The target was a bacterial lipid/polyisoprenoid-binding YceI-like domain-containing protein, with the sequence: MPVKKIFLFLCCVPLLARDLYITRSGAVSFYSHAPMEDIVAVNKQASCVLDLETGSFAFQVPIRGFVFPNALMQEHFNENYLESHQFPKATFKGNIDHWLELDLGPDSQDVAVTGTLTIHGVSREISESGTLARAGDGINGLATFEVAPADYDIRIPKIVRNNIARIIQVTVNVKLQQK

The starting design was a 76-residue minibinder: MSVEEQFLAAVDRFLELIADEETELEDAFAQLSKAYALMQRIVKDPSISDEKRAEYNRILDKAYDKFFDRFLRSDQ

A model of the two together, with the target as the first chain:
Amino acid sequence: MPVKKIFLFLCCVPLLARDLYITRSGAVSFYSHAPMEDIVAVNKQASCVLDLETGSFAFQVPIRGFVFPNALMQEHFNENYLESHQFPKATFKGNIDHWLELDLGPDSQDVAVTGTLTIHGVSREISESGTLARAGDGINGLATFEVAPADYDIRIPKIVRNNIARIIQVTVNVKLQQK
Amino acid sequence: MSVEEQFLAAVDRFLELIADEETELEDAFAQLSKAYALMQRIVKDPSISDEKRAEYNRILDKAYDKFFDRFLRSDQ
């Protein structure tokens, strides 16, 4: 078989690949250990895009999508702490580190992500760990990391602080499908 | 062109793309990502004031919102 034929066939294949993976129903939860009871809030309205050619990705989470087991707690979260009327979304724009060296398969692979997290109108550069795995035709992503509300100018009154941890554990769980 | 001029031009190009209803998600995301990469260079440049950095972040926040509003609105 002449080398020219094989080379021409390989050159045609890359023109077919546009590898964006998305979700509009990603899950974000946070957990605060407290003396009386643990506080858990869940949001299933996160949008995410991942570019498999570059490892670039972006998130958006509507703050009013967080559901609490206690309605008063949810009201305080939106009105007093996050001020969700003024700051309606949390966002992250970043990259998966060493993306070109990653061989993504069905087994979970540890990744580091670096980028800008914006909460309550405050932007901070972060680097956090997570995992990626192929799952059927999709990609599952999972990350657990800590957020200090004070780092984002989120003020929790002293009388309430005894019931809310100074460090919040955040879990992001997305199941991305090819666009 | 300075990094600030490059950043503003990248955002303007993104806004042109987002206004064109034939623009695909892939091209818009690539251009948004270019604007963010330029912002990372701005953040590291000590000659650029915190006031200007805050202004550029507000510009990026608006562009980010337009991207998601058009292509990735959450299910409601």

The site lay mainly on the target's β-strands, where the nonpolar Leu20, Ile22, Val49 and Ala58 were accompanied by charged residues such as Lys89, Lys93 and Glu125. The binder covered this surface with helices 2 and 3, and its C-terminal loop reached target Arg24. All structures and binding effects described here were model predictions, and experiments might show otherwise.

## Mutant 1: positions 25, 64 and 68

The first mutant carried aspartate in place of Leu25, lysine in place of Tyr64 and leucine in place of Phe68. Leu25, in helix 2, had touched target Leu20 and Lys179, while both helix 3 rings had rested on target Ala58 and Phe59. It was a far poorer predicted binder than the start, which remained the current lead. No reliable pose emerged, possibly because two charges had entered positions used for packing.

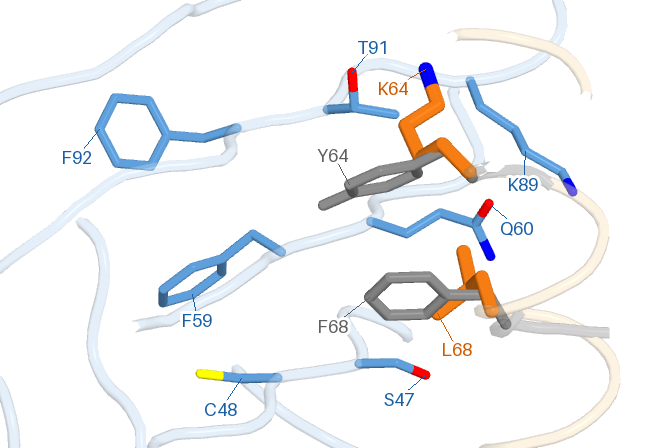
Lys64 and Leu68 laid onto the earlier pose near target Phe59 and Thr91, with old side chains gray, new ones orange and target residues blue. Here and below, any dashes link polar atoms that lie close in one sampled model; the text follows the consensus of the predictions, so the two can differ.

## Mutant 2: positions 44 and 64

Alanine in place of Lys44, which had no stable target contact, accompanied lysine in place of Tyr64, which had hydrogen-bonded to the backbone of target Phe59 and Phe92. The result was a much poorer predicted binder that could not be placed confidently. Lys64 was the likelier cause, since it removed a ring and would bring positive charge near target Lys93.

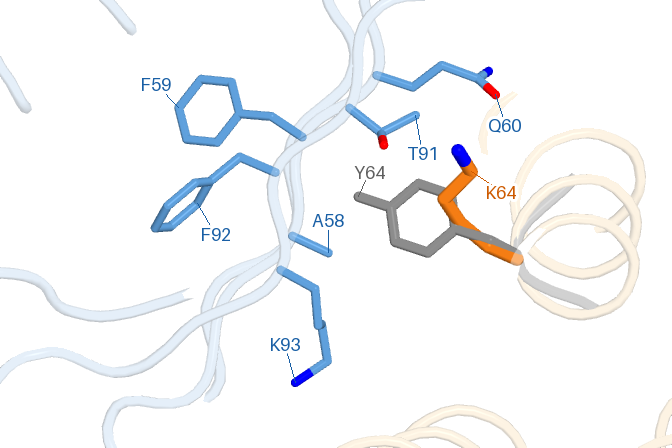
Lys64 overlaid on the earlier pose beside target Phe59, Phe92 and Lys93.

## Mutant 3: positions 26, 68 and 72

This mutant had glutamine in place of Glu26, methionine in place of Phe68 and valine in place of Leu72. Glu26 had formed a salt bridge with target Lys179, Phe68 had covered target Ala58, and Leu72 had touched target Ile22 and Val49. It proved a far poorer predicted binder. Its pose was uncertain, and the lost charge, ring and bulk could each have contributed.

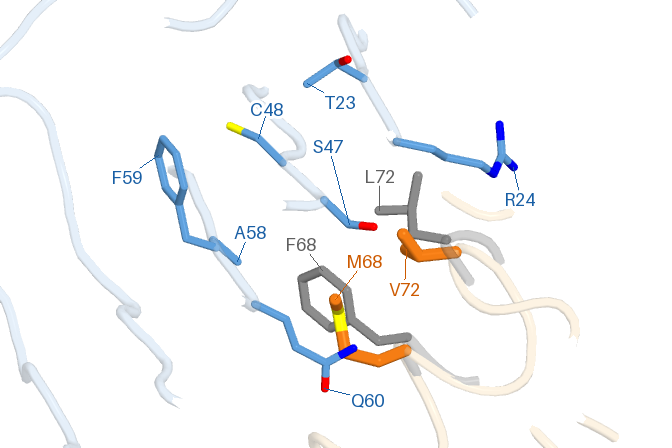
Val72 and Met68 superimposed on the earlier pose near target Arg24, Ser47 and Phe59.

## Mutant 4: positions 68 and 74

Leucine in place of Phe68 was paired with glutamate in place of Ser74. The ring had lain against target Ser47, Ala58, Phe59 and Gln60, and the loop serine against target Gln45. A much poorer predicted binder resulted, without a dependable pose. Leucine may have been unable to cover the strands as a flat ring did, although the added charge could also have mattered.

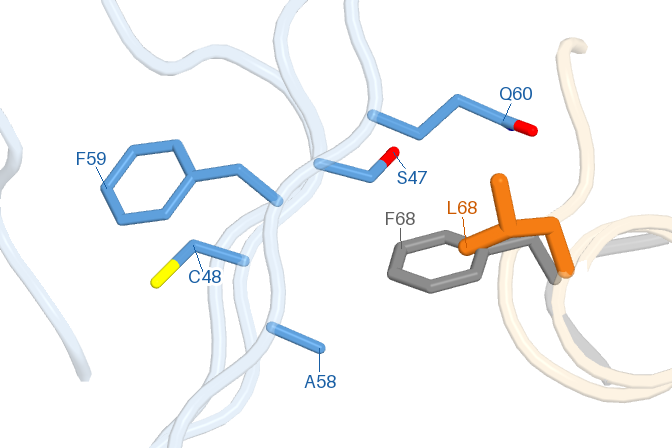
Leu68 laid onto the earlier pose among target Ser47, Ala58 and Gln60.

## Mutant 5: positions 72 and 73

The C-terminal loop received isoleucine in place of both Leu72 and Arg73. Leu72 had contacted target Ile22, Arg24 and Val49, and the backbone of Arg73 had hydrogen-bonded to target Arg24. This was a far better predicted binder, and it became the current lead.

Ile72 touched target Ile22 and bonded through its backbone to target Arg24, which Ile73 only grazed. Elsewhere, binder Phe29 gained contact with target Leu20, while binder Glu26 lost its salt bridge. Removing a positive charge beside target Arg24 may have relieved repulsion, but neither swap was tested alone.

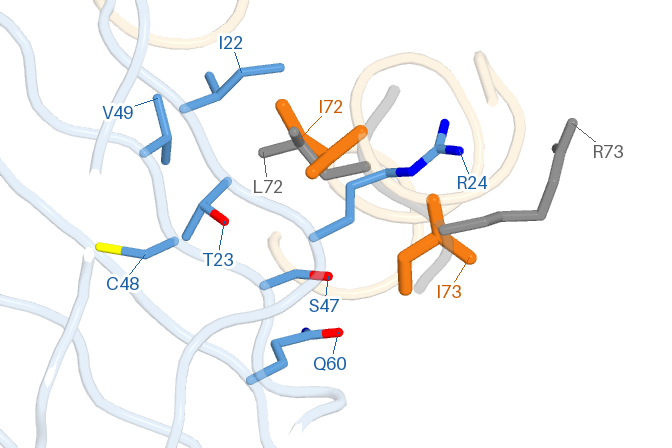
Ile72 and Ile73 beside target Ile22, Arg24 and Ser47.

## Mutant 6: positions 25, 40 and 76

The swaps were tyrosine in place of Leu25, arginine in place of Gln40 and tyrosine in place of Gln76. Leu25 had touched target Leu20, Gln40 had hydrogen-bonded to target Thr116 and Glu125, and Gln76 had brushed target Arg24. Against the new lead, this was a far poorer predicted binder. No trustworthy pose was found, perhaps because the larger side chains disturbed the fit of helix 2.

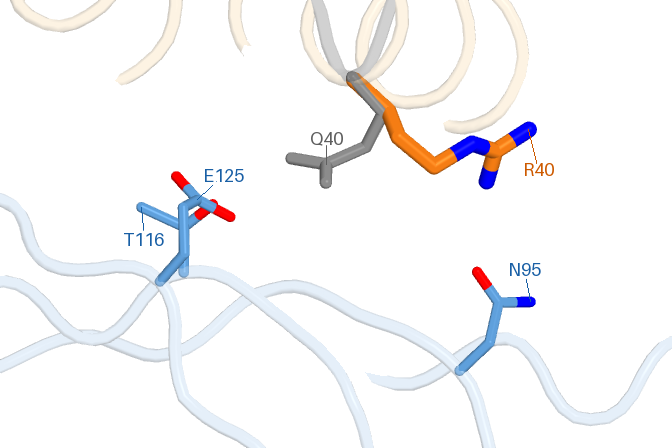
Arg40 overlaid on the earlier pose near target Asn95, Thr116 and Glu125.

## Mutant 7: positions 30 and 73

Glutamate in place of Ala30 and threonine in place of Ile73 altered residues that had only skimmed target Arg18 and Arg24, respectively. Together they gave a much poorer predicted binder. Glu30 found no lasting partner, Thr73 made only marginal contact, and binder Phe29 lost target Leu20. These modest shifts did not readily explain so large a decline.

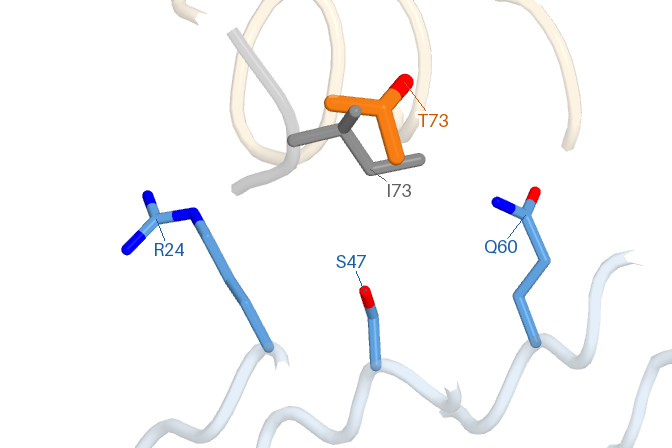
Thr73 near target Arg24, Ser47 and Gln60.

## Mutant 8: positions 36, 68 and 72

This mutant combined leucine in place of Tyr36, tyrosine in place of Phe68 and serine in place of Ile72. On the target, the old residues had respectively touched Lys93 and Gly94, the patch around Ala58, and Ile22. It was a poorer predicted binder than the current lead. Leu36 kept both partners, while Tyr68 traded packing on target Ala58 and Phe59 for a hydrogen bond to the latter's backbone. Ser72 lost target Ile22, so new polar contacts apparently failed to repay the lost packing.

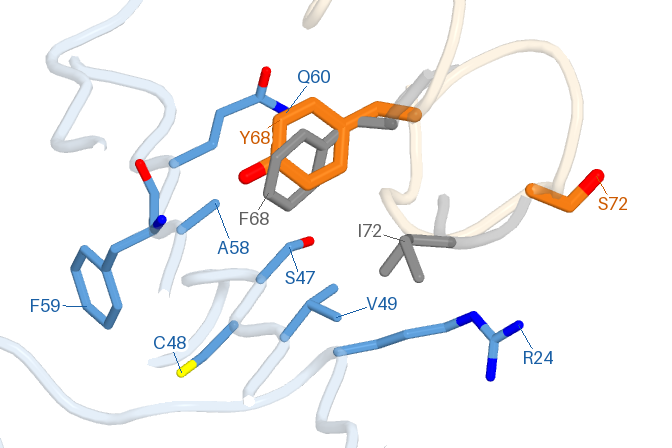
Tyr68 and Ser72 with target Arg24, Ser47 and Phe59.

## Mutant 9: positions 53, 64 and 75

Lysine in place of both Arg53 and Tyr64 came with asparagine in place of Asp75. Arg53 had lacked a regular target partner, Tyr64 had rested on target Ala58 and Lys93, and Asp75 had grazed target Arg24. The mutant was a far poorer predicted binder, with no settled pose. Every mutant containing Lys64 had fared this way, which implicated that swap without isolating it.

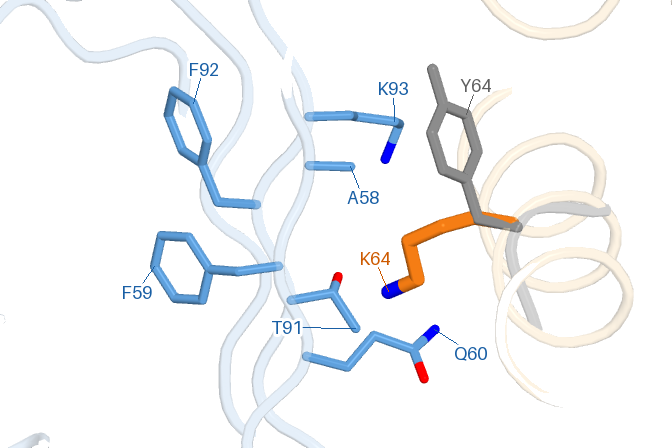
Lys64 superimposed on the earlier pose near target Ala58, Thr91 and Lys93.

## Mutant 10: positions 61, 67 and 75

Glutamate was put in place of both Asp61 and Asp75, and threonine in place of Phe67. Asp61 had formed a salt bridge with target Lys93, while Phe67 and Asp75 had lightly touched target Val49 and Arg24, respectively. What emerged was a much poorer predicted binder of uncertain placement. The salt bridge may have needed the shorter acid, or β-branched threonine may have weakened helix 3.

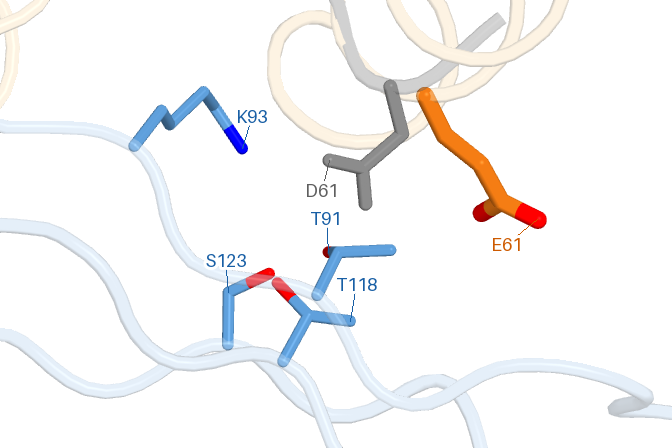
Glu61 laid onto the earlier pose beside target Lys93 and Thr118.

## Mutant 11: positions 29 and 57

Leucine in place of Phe29 was combined with serine in place of Asn57. Phe29 had reached from helix 2 to target Leu20, Val49, Asp51, Ser56, Phe57 and Ala58, whereas Asn57 had been peripheral. The pair made a far poorer predicted binder. No pose was convincing, plausibly because leucine could not fill the broad space occupied by the ring.

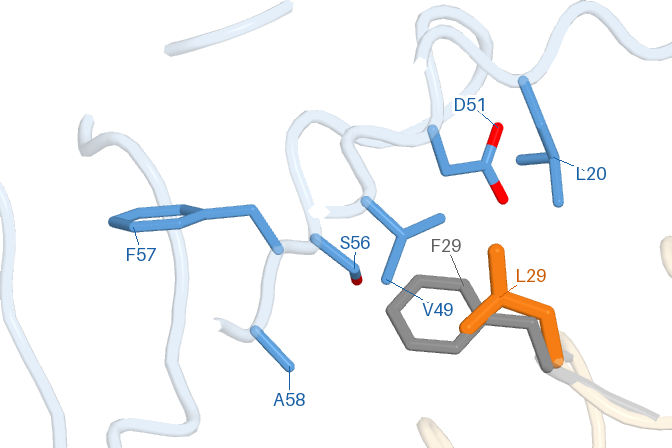
Leu29 overlaid on the earlier pose among target Leu20, Val49 and Phe57.

## Mutant 12: positions 26 and 61

Here the binder had tyrosine in place of Glu26, which had lain against target Arg18 and Leu20, and serine in place of Asp61, the partner of target Lys93. It was a much poorer predicted binder and lacked a reliable pose. Both swaps removed acids near basic target residues, which probably weakened charge complementarity.

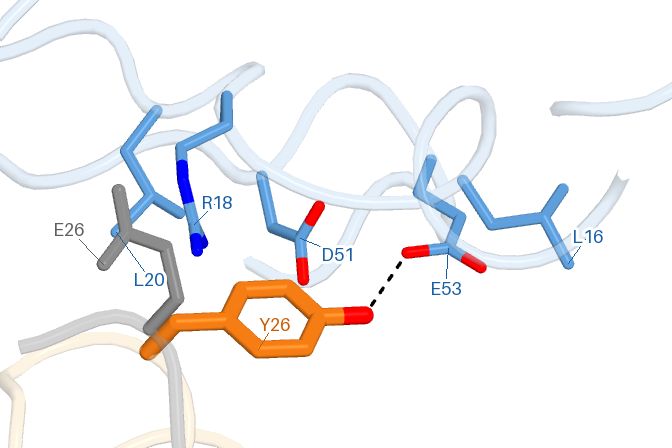
Tyr26 near target Arg18, Leu20 and Asp51.

## Mutant 13: positions 68 and 72

Aspartate in place of Phe68 and tryptophan in place of Ile72 changed the residues covering target Ala58 and Ile22, respectively. The outcome was a far poorer predicted binder whose position remained unresolved. Burying a carboxylate where a ring had sat was likely to be costly, and tryptophan may also have crowded the loop.

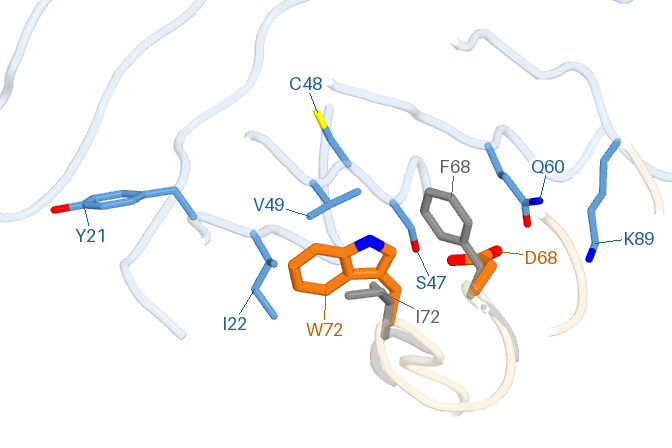
Trp72 and Asp68 superimposed on the earlier pose near target Ile22, Val49 and Gln60.

## Mutant 14: positions 25, 36 and 72

This mutant had proline in place of Leu25, phenylalanine in place of Tyr36 and methionine in place of Ile72. Leu25 had touched target Leu20 and Lys179, Tyr36 target Lys93 and Gly94, and Ile72 target Ile22. A better predicted binder resulted, and all three swaps passed into the current lead.

Met72 extended across target Ile22, Ser47, Cys48 and Val49, keeping the backbone bond to target Arg24. Phe36 retained the tyrosine's partners, and Pro25 kept only target Lys179, which binder Phe71 now also engaged. The flexible methionine may have improved packing, but the gain could not be assigned to one swap.

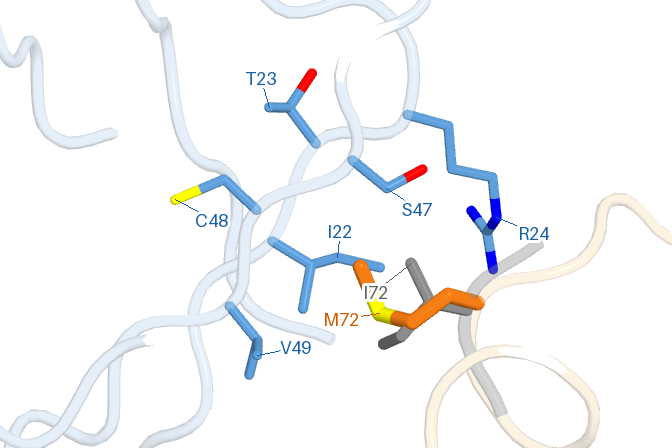
Met72 with target Ile22, Ser47, Cys48 and Val49.

## Mutant 15: positions 24 and 65

Isoleucine in place of Glu24, a loop residue without sustained target contact, accompanied proline in place of Asp65. The aspartate had hydrogen-bonded to target Gln60 and formed a salt bridge with target Lys89. Relative to the new lead, this was a far poorer predicted binder, with no credible pose. Proline could make neither interaction and probably distorted helix 3.

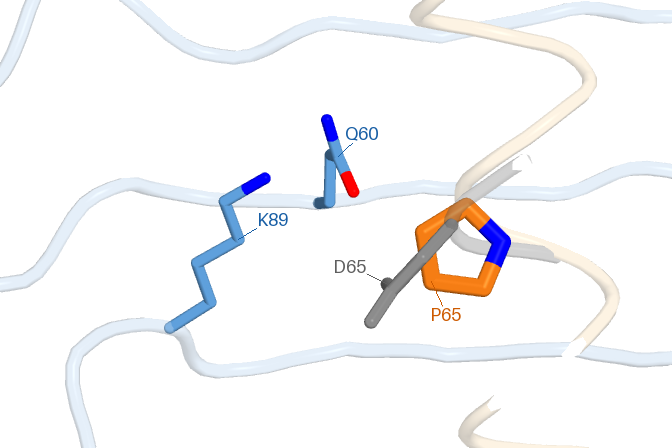
Pro65 beside target Gln60 and Lys89.

## Mutant 16: positions 57, 60 and 71

Helix 3 received tryptophan in place of Asn57, glutamine in place of Leu60 and aspartate in place of Phe71. Asn57 had hydrogen-bonded to target Lys93 and Ser123, while Leu60 and Phe71 had leaned on target Lys93 and Lys179, respectively. These swaps produced a much poorer predicted binder. Trp57 met target Thr116 and Ser123 without hydrogen bonds, Gln60 still touched target Lys93, and Asp71 kept only a backbone bond to target Lys179. The loss of both polar bonds and nonpolar packing may have been responsible.

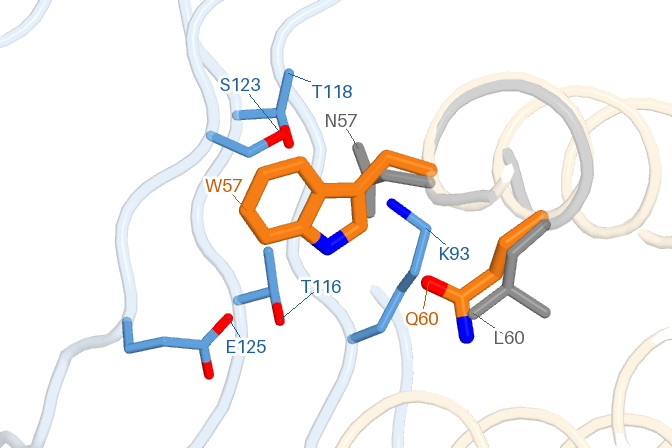
Trp57 and Gln60 of the binder near target Lys93, Thr116 and Ser123.

## Mutant 17: positions 25 and 72

Leucine returned in place of both Pro25, which had touched target Lys179, and Met72, which had spanned target Ile22 and Ser47 to Val49. The mutant was about as good a predicted binder as the current lead, which was retained. Leu25 regained target Leu20, and Leu72 contacted target Ile22, Arg24 and Val49. Because this mutant differed from the start only by Phe36 and Ile73, that pair appeared sufficient for most of the predicted gain.

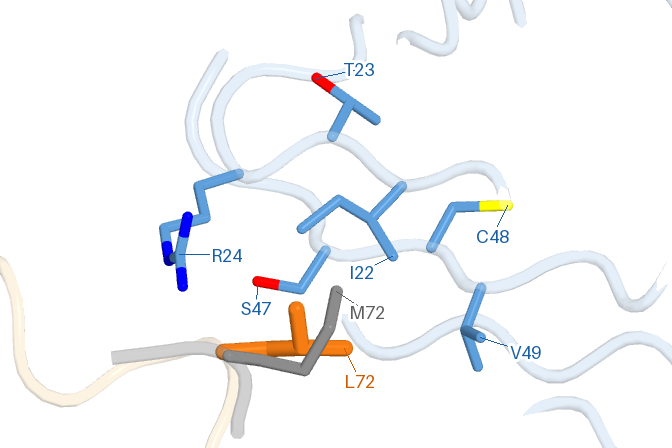
Leu72 among target Ile22, Arg24 and Val49.

## Mutant 18: positions 68 and 73

Threonine in place of Phe68 was paired with tryptophan in place of Ile73. Phe68 had covered target Ser47, Val49 and Ala58 to Gln60, while Ile73 had scarcely reached target Arg24. It was a far poorer predicted binder. Trp73 settled against target Arg24, but Thr68 made no consistent contact, suggesting that added bulk at the edge could not replace the central ring.

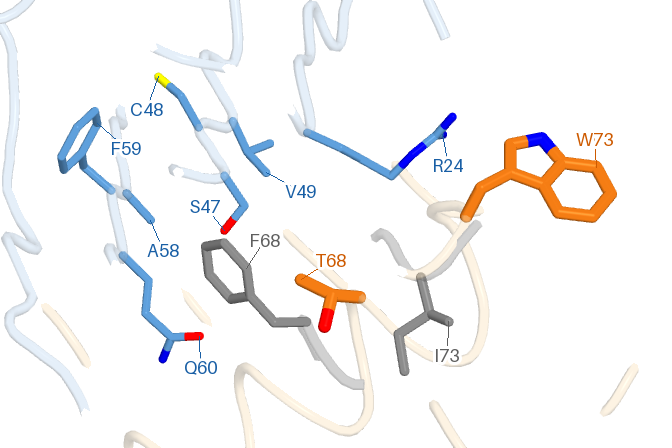
Thr68 and Trp73 with target Arg24, Val49 and Phe59.

## The final design and the target's preferences

The best design overall was mutant 14, a far better predicted binder than the start, with a confidently modelled interface. It carried Pro25, Phe36, Met72 and Ile73: MSVEEQFLAAVDRFLELIADEETEPEDAFAQLSKAFALMQRIVKDPSISDEKRAEYNRILDKAYDKFFDRFMISDQ

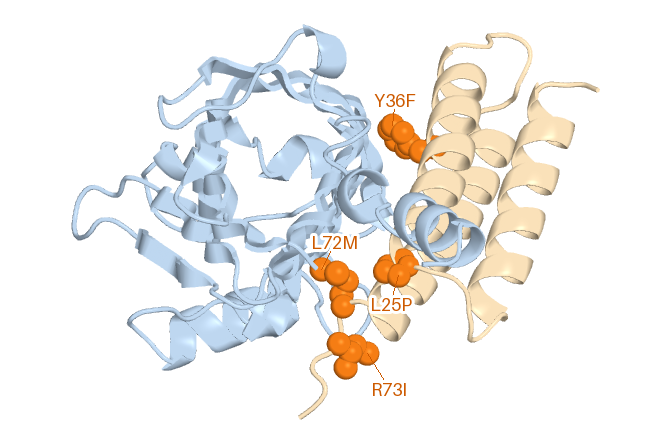
The final complex, with the target pale blue, the binder pale orange and side chains that differ from the start as orange spheres.

The predictions favored an aromatic core of binder Phe29, Tyr64 and Phe68 over the strands around target Val49 and Ala58. Every mutant that altered this core was a poorer predicted binder, even with tyrosine at 68, although each carried other swaps. Around the core, they favored a medium-sized nonpolar residue such as methionine or leucine at binder position 72, and phenylalanine at 36 together with isoleucine at 73. Position 25 accepted proline or leucine.

At the rim, the preferred designs kept binder Glu26, Asp61 and Asp65 near target Arg18, Lys93 and Lys89, respectively, with binder Gln40 and Asn57 supplying hydrogen bonds. The predictions argued against smaller or charged residues in the aromatic core, proline within helix 3, and bulky replacements for the polar residues at the rim.